The target was the dTTP/UTP pyrophosphatase from Carnobacteriaceae.

Target sequence: MKQSIVLASQSPRRKEWLSLCVSDFSVISADIDEKSIEKQILKTNNEEPFLLTASRLVEMLAAEKARVIFKKQPMSIVIGADTVVVHENRILGKPLDESQAYEMLRSYAGKTHSVVTGVSIKNSEKEITFSVESKVTFWDWNKQMEQEVFDYIKTGNPMDKAGAYGIQEMPSLWVKEISGDYPNIVGLPISYVNRALYEFE

Starting minibinder sequence: MEERFENLKDELRKVGEYDVELSKEYIEKDGEEVVEVEVRVGEKSESLLVGTQYVDENGNIAEDVIEFTLLFAVEKIEKR

This is the structural model for those sequences.
Amino acid sequence: MKQSIVLASQSPRRKEWLSLCVSDFSVISADIDEKSIEKQILKTNNEEPFLLTASRLVEMLAAEKARVIFKKQPMSIVIGADTVVVHENRILGKPLDESQAYEMLRSYAGKTHSVVTGVSIKNSEKEITFSVESKVTFWDWNKQMEQEVFDYIKTGNPMDKAGAYGIQEMPSLWVKEISGDYPNIVGLPISYVNRALYEFE
Amino acid sequence: MEERFENLKDELRKVGEYDVELSKEYIEKDGEEVVEVEVRVGEKSESLLVGTQYVDENGNIAEDVIEFTLLFAVEKIEKR
Repeated sequence: MKQSIVLASQSPRRKEWLSLCVSDFSVISADIDEKSIEKQILKTNNEEPFLLTASRLVEMLAAEKARVIFKKQPMSIVIGADTVVVHENRILGKPLDESQAYEMLRSYAGKTHSVVTGVSIKNSEKEITFSVESKVTFWDWNKQMEQEVFDYIKTGNPMDKAGAYGIQEMPSLWVKEISGDYPNIVGLPISYVNRALYEFE
Repeated sequence: MEERFENLKDELRKVGEYDVELSKEYIEKDGEEVVEVEVRVGEKSESLLVGTQYVDENGNIAEDVIEFTLLFAVEKIEKR
């Protein structure tokens, strides 16, 4: 790889995953108006399957993060990413507070939700944007899980994660089944990213 | 009435200095309608947000959600 690589994300999970296929890269936060983009996407896509709307949203957000950072680093390859959880026809981002984190986690019990990550990789010559879906099924709710959820929220760890959880943390205790790409659930579908990066050689 | 909610109220009364008040208000946050639940203990308060899907047509919040909200807010107030 001849160009320097920039990850347009402060996510520690994404940084850790990317290091598996890129030995040297820098990290720069992208500051974009995510809610405005979300509102626009939801307003204009009334008739398509909801999961497709979520895929388009994360793709647009990932692309915008890459574009903003590319303007600062035009000689680099810039990787943008965004993750949402799709559950019961709602797109779940980061919880606004701890009560909302509880609502999200409680709603997953005994059900299957989707984790969708958008990725955009851009340099001066090309841009590749795609999304990856994985499914996660939680065990049924019980009083032990309720206490575990309460304790997890007290750590503060839900607050910077789409859908209020990181699968590598205590929520591993609540997961019954996974379908699809595991790294995607963590925050970056790294094997897909690795394949896409071949196009930038 | 959920026994856990009553136990929480009893624990707050043991402190002896807390009058716990709840208020709720429908607001718009980041393009979403939500219910802001303010928990007030004396001069201190904390507010948390509850999604409208957990609120019935009479404005009552689901018992496990309101119990969590109350417990968590009080713990945050006590840490300040």

All structures and binding effects described here came from computation, not measurement.

The first mutant carried Lys76Asn, at a position in the binder's helix where lysine formed a salt bridge with target Glu98. The predicted effect on binding was detrimental, and the starting design remained the incumbent. The complex could not be modelled reliably, but a short, neutral asparagine probably gave up the charge pairing without offering anything in return.

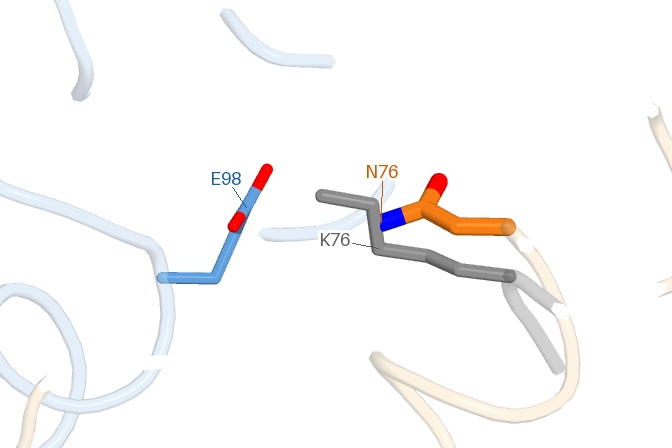
Lys76Asn is laid onto the earlier pose beside target Glu98, with the old side chain gray, the new one orange and the target blue. Throughout, dashed lines are the polar contacts of just the one model drawn; a bond that most other predictions lack is treated as absent in the text.

Leu71Val shortened a helix residue that rested against target Phe150. With this swap, predicted affinity stayed about where it was, and the incumbent was kept. The valine's contacts were uncertain, although the result suggested that leucine's exact shape mattered little here.

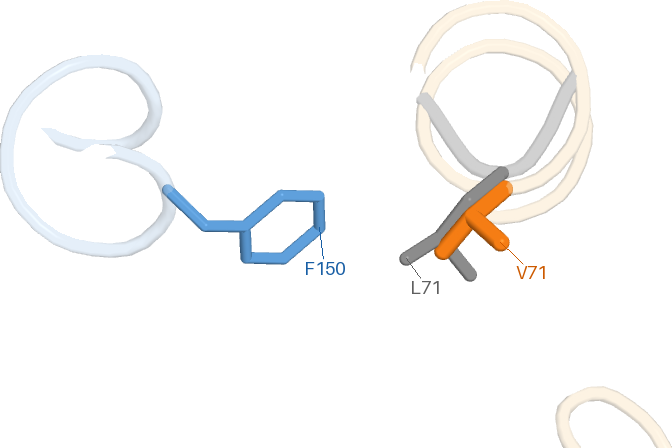
Leu71Val is shown with target Phe150.

Leu49Ile lay in the binder's fourth strand, where leucine touched the target's loop residues Leu96 and Asp97 and made backbone hydrogen bonds to Asp97 and Ser99. The mutant was predicted to be a worse binder than the incumbent and was dropped. No dependable pose emerged. Moving the side chain's branch closer to the backbone may have disturbed the strand's fit against the loop.

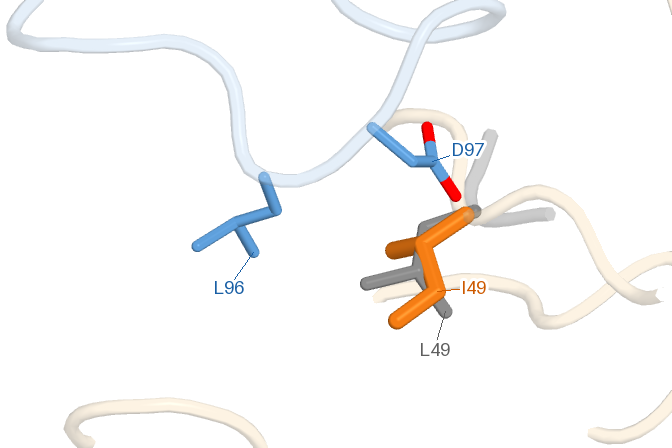
Leu49Ile is overlaid on the earlier pose with target Leu96 and Asp97.

Phe68Leu + Leu71Asn changed two helix residues that both touched target Phe150, with Phe68 also reaching target Glu98, Ser99, Tyr102 and Ile153. The pair yielded a looser binder in the prediction and was not kept. Its placement was unresolved. Less nonpolar surface against Phe150 was a plausible cause, though the swaps could not be judged separately.

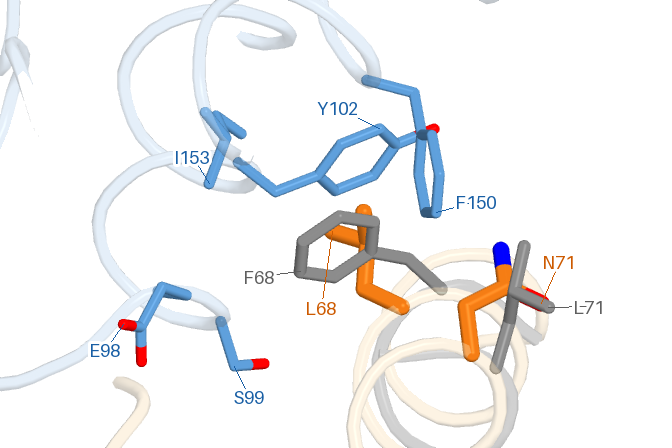
Phe68Leu + Leu71Asn is laid onto the earlier pose with target Glu98, Ser99, Tyr102, Phe150 and Ile153.

Asp30Glu + Phe68Ala lengthened a binder loop residue that touched target Lys35 and removed the ring lying against target Tyr102, Phe150 and Ile153. This mutant's computed binding was weaker than that of the incumbent, which stayed in place. No trustworthy structure was obtained. Alanine would probably leave the ring's space unfilled, but the loop swap might also have contributed.

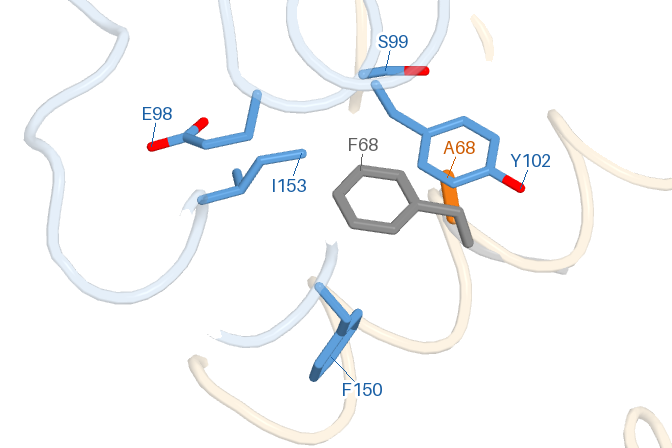
Phe68Ala is overlaid on the earlier pose with target Glu98, Ser99, Tyr102, Phe150 and Ile153.

Tyr54Trp + Phe72Leu altered two of the binder's aromatic residues. Tyr54, in a loop, lay against target Glu103 and hydrogen-bonded to its backbone, while Phe72, in the helix, met target Glu98, Phe150, Ile153 and Lys154. Predicted affinity decreased relative to the incumbent, and neither swap was retained. With the pose in doubt, either a lost tyrosine hydrogen bond or reduced contact at position 72 could have been responsible.

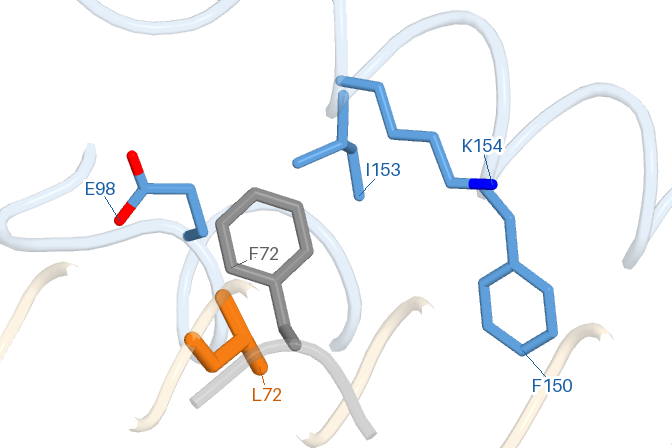
Phe72Leu is shown with target Glu98, Phe150, Ile153 and Lys154.

Glu32Gln + Leu71Arg neutralized a third-strand residue that formed a salt bridge with target Arg90 and replaced the helix leucine beside target Phe150. The predicted effect on binding was strongly favorable, and this mutant became the incumbent.

Gln32 no longer paired with Arg90, instead touching target Leu96 and hydrogen-bonding to target Gln100. Arg71 kept the Phe150 contact and added a hydrogen bond to target Gln147. Elsewhere, binder Asp30 gained contact with Leu96 and binder Glu75 with Phe150, while binder Lys76 lost its bridge to target Glu98, which thus appeared dispensable in this setting. Arginine's hydrocarbon stem probably stood in for leucine while its tip reached a polar partner, and neutral glutamine may have suited the surroundings of Leu96. Neither swap could be credited alone.

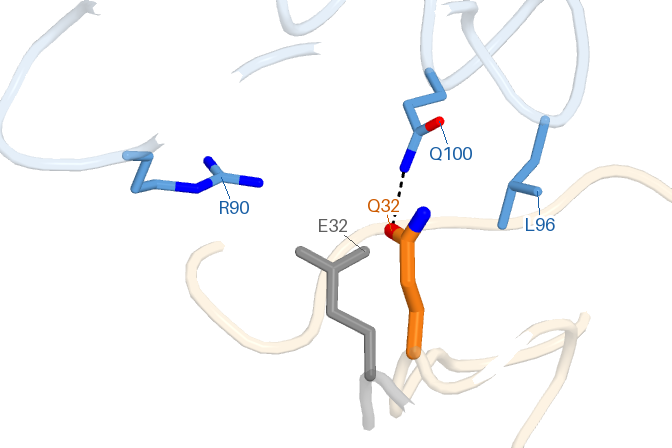
Glu32Gln is shown with target Arg90, Leu96 and Gln100.

Phe68Tyr + Glu75Trp added a hydroxyl to the ring beside target Tyr102, Phe150 and Ile153, and replaced a helix glutamate that touched Phe150 and formed a salt bridge with target Lys154. With these swaps, predicted affinity fell sharply, and the incumbent stood. The new contacts could not be established. Burial of the hydroxyl, loss of the charge pair and tryptophan's bulk were all possible costs.

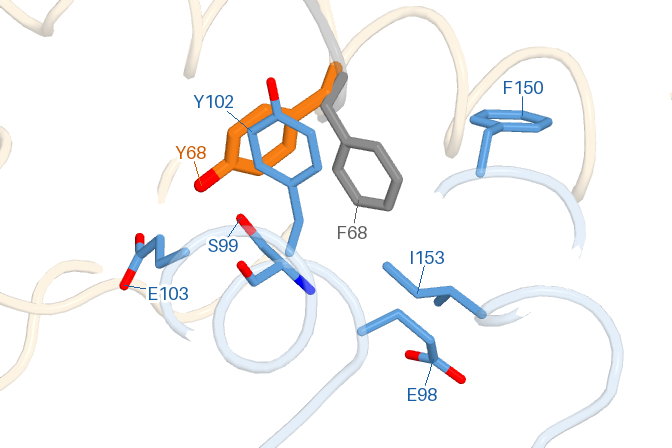
Phe68Tyr is laid onto the earlier pose with target Glu98, Ser99, Tyr102, Glu103, Phe150 and Ile153.

Glu6Lys reversed the charge of a binder loop residue that had no persistent contact with the target. The mutant was predicted to be a far worse binder than the incumbent and was discarded. It gave no reliable pose, and the interface contacts did not explain the loss.

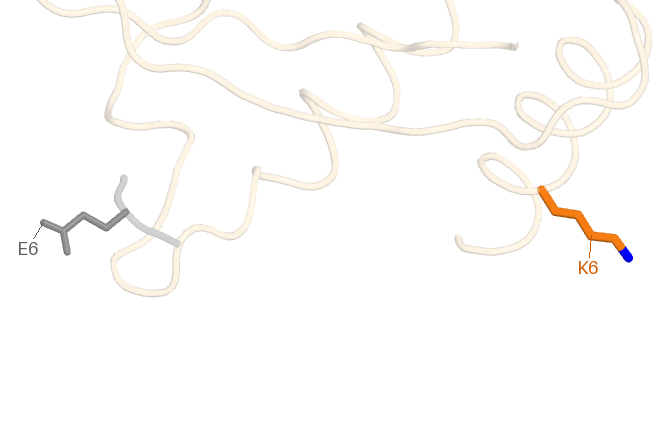
Glu6Lys is overlaid on the earlier pose, with no target residue close enough to draw.

Phe72Arg put a charged side chain in place of the helix ring that met target Glu98, Phe150, Ile153 and Lys154. The swap yielded a much looser binder in the prediction and was rejected. Although arginine might in principle have paired with Glu98, no convincing arrangement emerged. Its charge was probably ill suited to nonpolar Phe150 and Ile153 and to the positive Lys154.

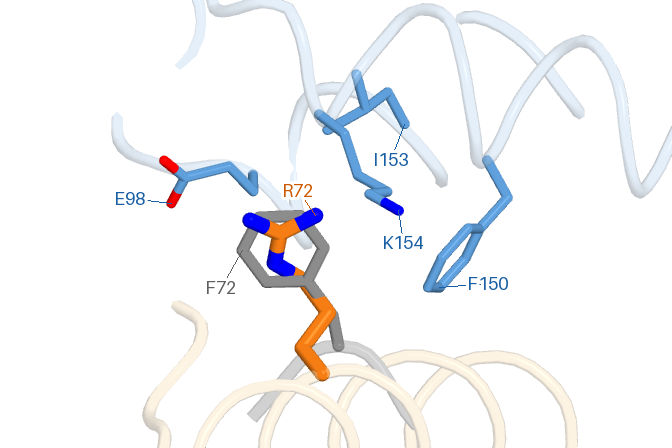
Phe72Arg is laid onto the earlier pose with target Glu98, Phe150, Ile153 and Lys154.

Leu12Asn + Glu33Asp changed residues in the binder's first and third strands, neither of which consistently touched the target. This mutant's computed binding was stronger than that of the incumbent, and both swaps were carried forward. The new residues made no lasting target contact either, so the interface offered no explanation. An indirect effect on the binder's fold was conceivable.

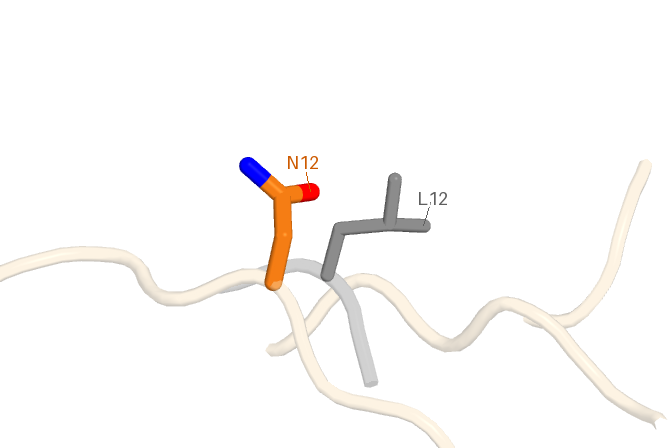
Leu12Asn is shown, with no target residue near enough to draw.

Phe68Trp enlarged the helix ring seated against target Glu98, Ser99, Tyr102, Phe150 and Ile153. Following this swap, predicted affinity decreased relative to the incumbent, so phenylalanine stayed. Tryptophan touched the same target residues, and binder Glu75 settled against target Lys154, but binder Val65 lost contact with target Glu103. The site apparently admitted the larger ring at some cost to the fit of the surrounding helix.

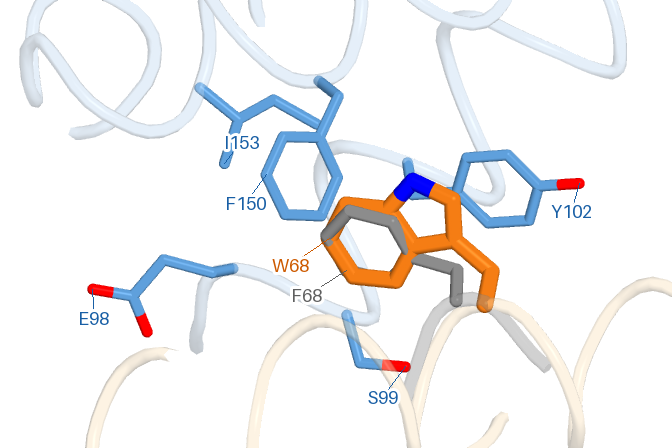
Phe68Trp is shown with target Glu98, Ser99, Tyr102, Phe150 and Ile153.

Val65Lys + Arg71Trp replaced the helix valine touching target Glu103 and the arginine that engaged target Gln147 and Phe150. The predicted effect on binding was severely detrimental, and the pair was set aside. The binding geometry remained uncertain. Tryptophan may have been unable to reproduce arginine's hydrogen bond, and lysine may have fitted poorly despite the nearby negative charge of Glu103.

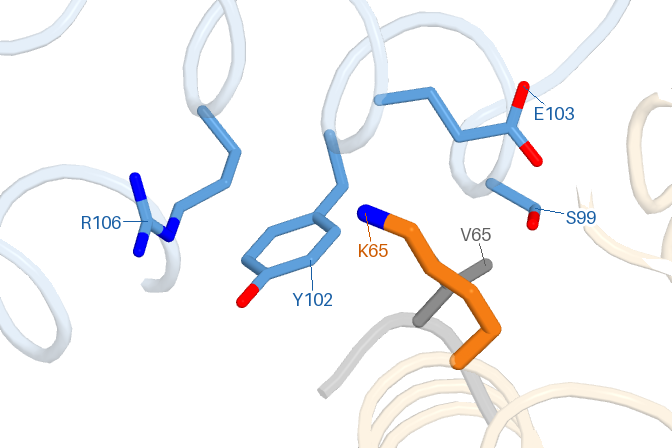
Val65Lys is shown with target Ser99, Tyr102, Glu103 and Arg106.

Leu48Glu + Phe72Ile changed a fourth-strand leucine lying against target Asp97 and Ser99, along with the ring that met target Glu98, Phe150, Ile153 and Lys154. With this pair, predicted affinity fell steeply, leaving the incumbent unchanged. No credible complex was obtained. The new glutamate could have been repelled by Asp97, and isoleucine probably covered less of the target than phenylalanine had.

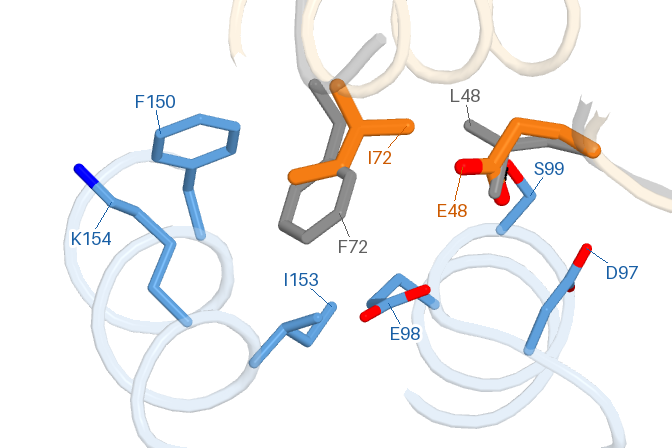
Leu48Glu + Phe72Ile is shown with target Asp97, Glu98, Ser99, Phe150, Ile153 and Lys154.

Gly51Ser added a small side chain to a fourth-strand residue whose backbone hydrogen-bonded to target Glu103. The mutant was predicted to be a better binder than the incumbent and took its place. Serine preserved the backbone bond and added hydrogen bonds to target Gln100 and Glu103, although binder Leu48 lost contact with target Ser99. The hydroxyl seemed small enough to reach these polar partners without dislodging the strand.

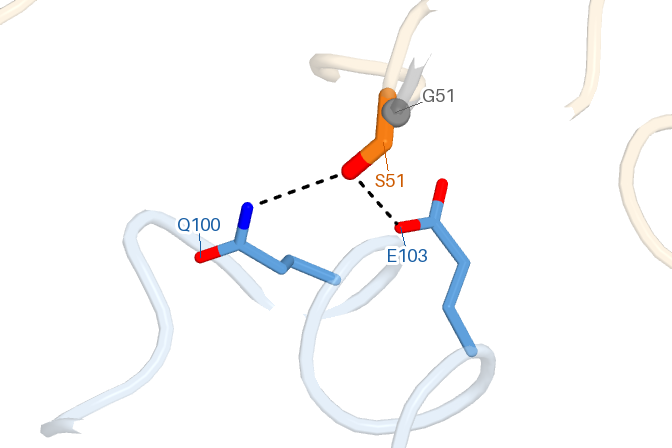
Gly51Ser is shown with target Gln100 and Glu103.

Phe68Met + Glu75Met placed flexible, nonpolar side chains at two helix positions facing target Phe150, removing both the broadly contacting ring and the charge paired with target Lys154. The swaps yielded a looser binder in the prediction and were not adopted.

Met68 touched target Tyr102, Glu146 and Phe150 but no longer Glu98, Ser99 or Ile153, and Met75 simply rested against Lys154. Binder Thr69 drew against Ser99 and binder Lys76 regained its bridge to Glu98. However, binder Gln32 parted from target Leu96, binder Val65 parted from target Glu103, and binder Ser51 lost its bond to target Gln100. These scattered losses probably outweighed the gains.

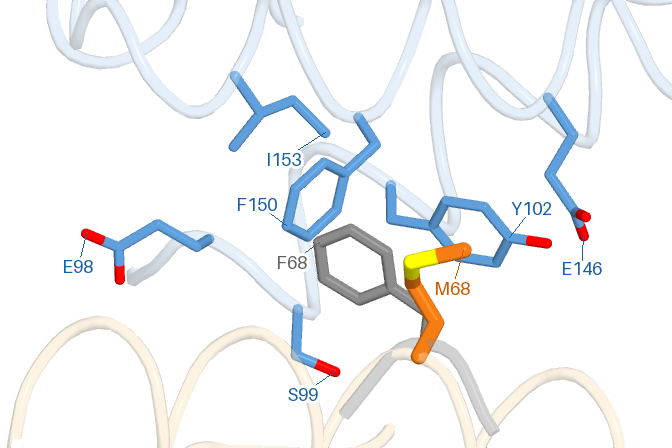
Phe68Met is shown with target Glu98, Ser99, Tyr102, Glu146, Phe150 and Ile153.

Asp64Glu + Glu75His altered two acidic residues of the binder's helix, which formed salt bridges with target Arg106 and Lys154, respectively. This mutant's computed binding was far weaker than that of the incumbent, which was retained.

The binder shifted on the target. Glu64 had no stable partner, while His75 touched target Gln147 and Phe150 and hydrogen-bonded to Gln147 and Asp151. Binder Tyr54 and Arg71 found hydrogen bonds to target Asp97 and Tyr102, respectively, but binder Asp30 and Gln32 left target Leu96, and Gln32 lost its bond to target Gln100. One or both salt bridges had probably helped hold the helix in register, a role the new hydrogen bonds did not appear to fill.

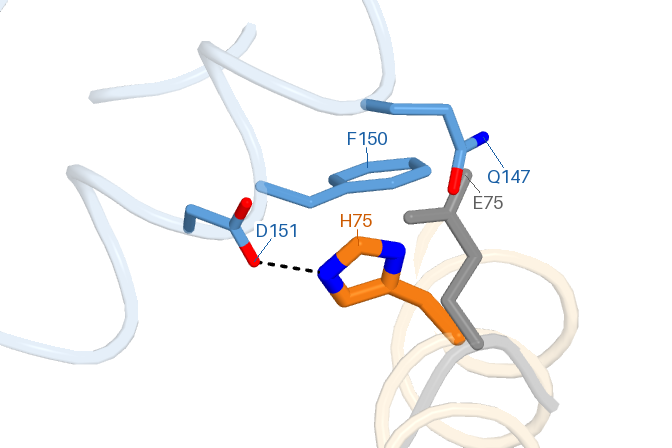
Glu75His is shown with target Gln147, Phe150 and Asp151, with the old binder laid onto the new pose.

Val65Ile + Phe72Val enlarged the helix residue beside target Glu103 and shrank the one that met target Glu98, Phe150, Ile153 and Lys154. Predicted affinity decreased relative to the incumbent, and the swaps were left out. Ile65 touched target Tyr102 as well as Glu103, and binder Lys76 bridged to Glu98, but Val72 reached only Glu98 and Phe150. Lost contact with Ile153 and Lys154 was a likely cause, consistent with the other replacements of Phe72, although this pair did not isolate it.

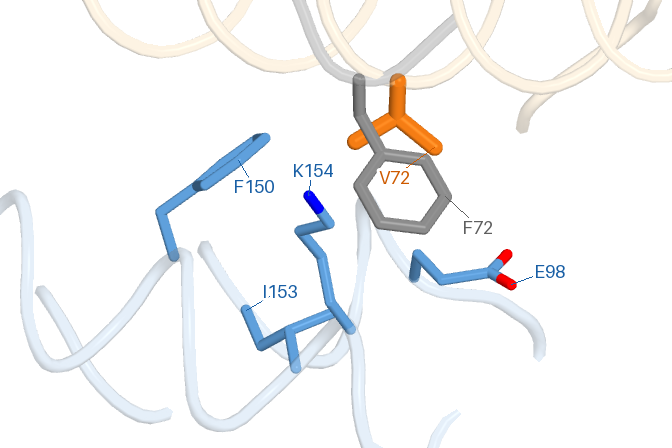
Phe72Val is shown with target Glu98, Phe150, Ile153 and Lys154.

The best design overall carried Leu12Asn + Glu32Gln + Glu33Asp + Gly51Ser + Leu71Arg. It was predicted to bind far better than the starting design, and its interface was modelled with confidence.

Final sequence: MEERFENLKDENRKVGEYDVELSKEYIEKDGQDVVEVEVRVGEKSESLLVSTQYVDENGNIAEDVIEFTLRFAVEKIEKR

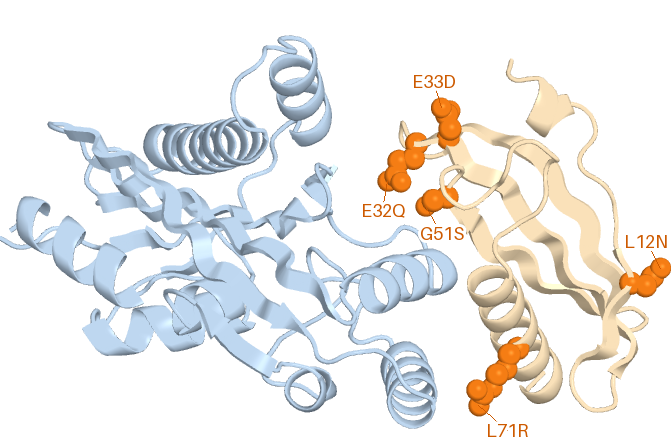
The whole final complex is shown with the target pale blue, the binder pale orange and the side chains that differ from the start as orange spheres.

Against this target, the predictions favored a binder helix with phenylalanines at positions 68 and 72, together covering target Tyr102, Phe150 and Ile153. Around these rings, the favored design had Arg71 lying against target Phe150 while bonding to Gln147, and Asp64 and Glu75 pairing with target Arg106 and Lys154. On the binder's strands, the predictions favored leucine at 49 against the target's Leu96 and Asp97, a small hydrogen-bonding serine at 51 for target Gln100 and Glu103, and neutral glutamine at 32, whose benefit was seen only together with Arg71.

The predictions argued most consistently against replacing either phenylalanine. Every mutant that did so fared worse, although only Phe68Trp and Phe72Arg were tested alone. They also disfavored isoleucine at 49, asparagine at 76 in the starting design, and combinations that removed Glu75, introduced a charge at 48 or 65, or put tryptophan at 54 or 71. Away from the interface, they preferred glutamate to lysine at 6 and favored Asn12 together with Asp33, for reasons the contacts did not reveal.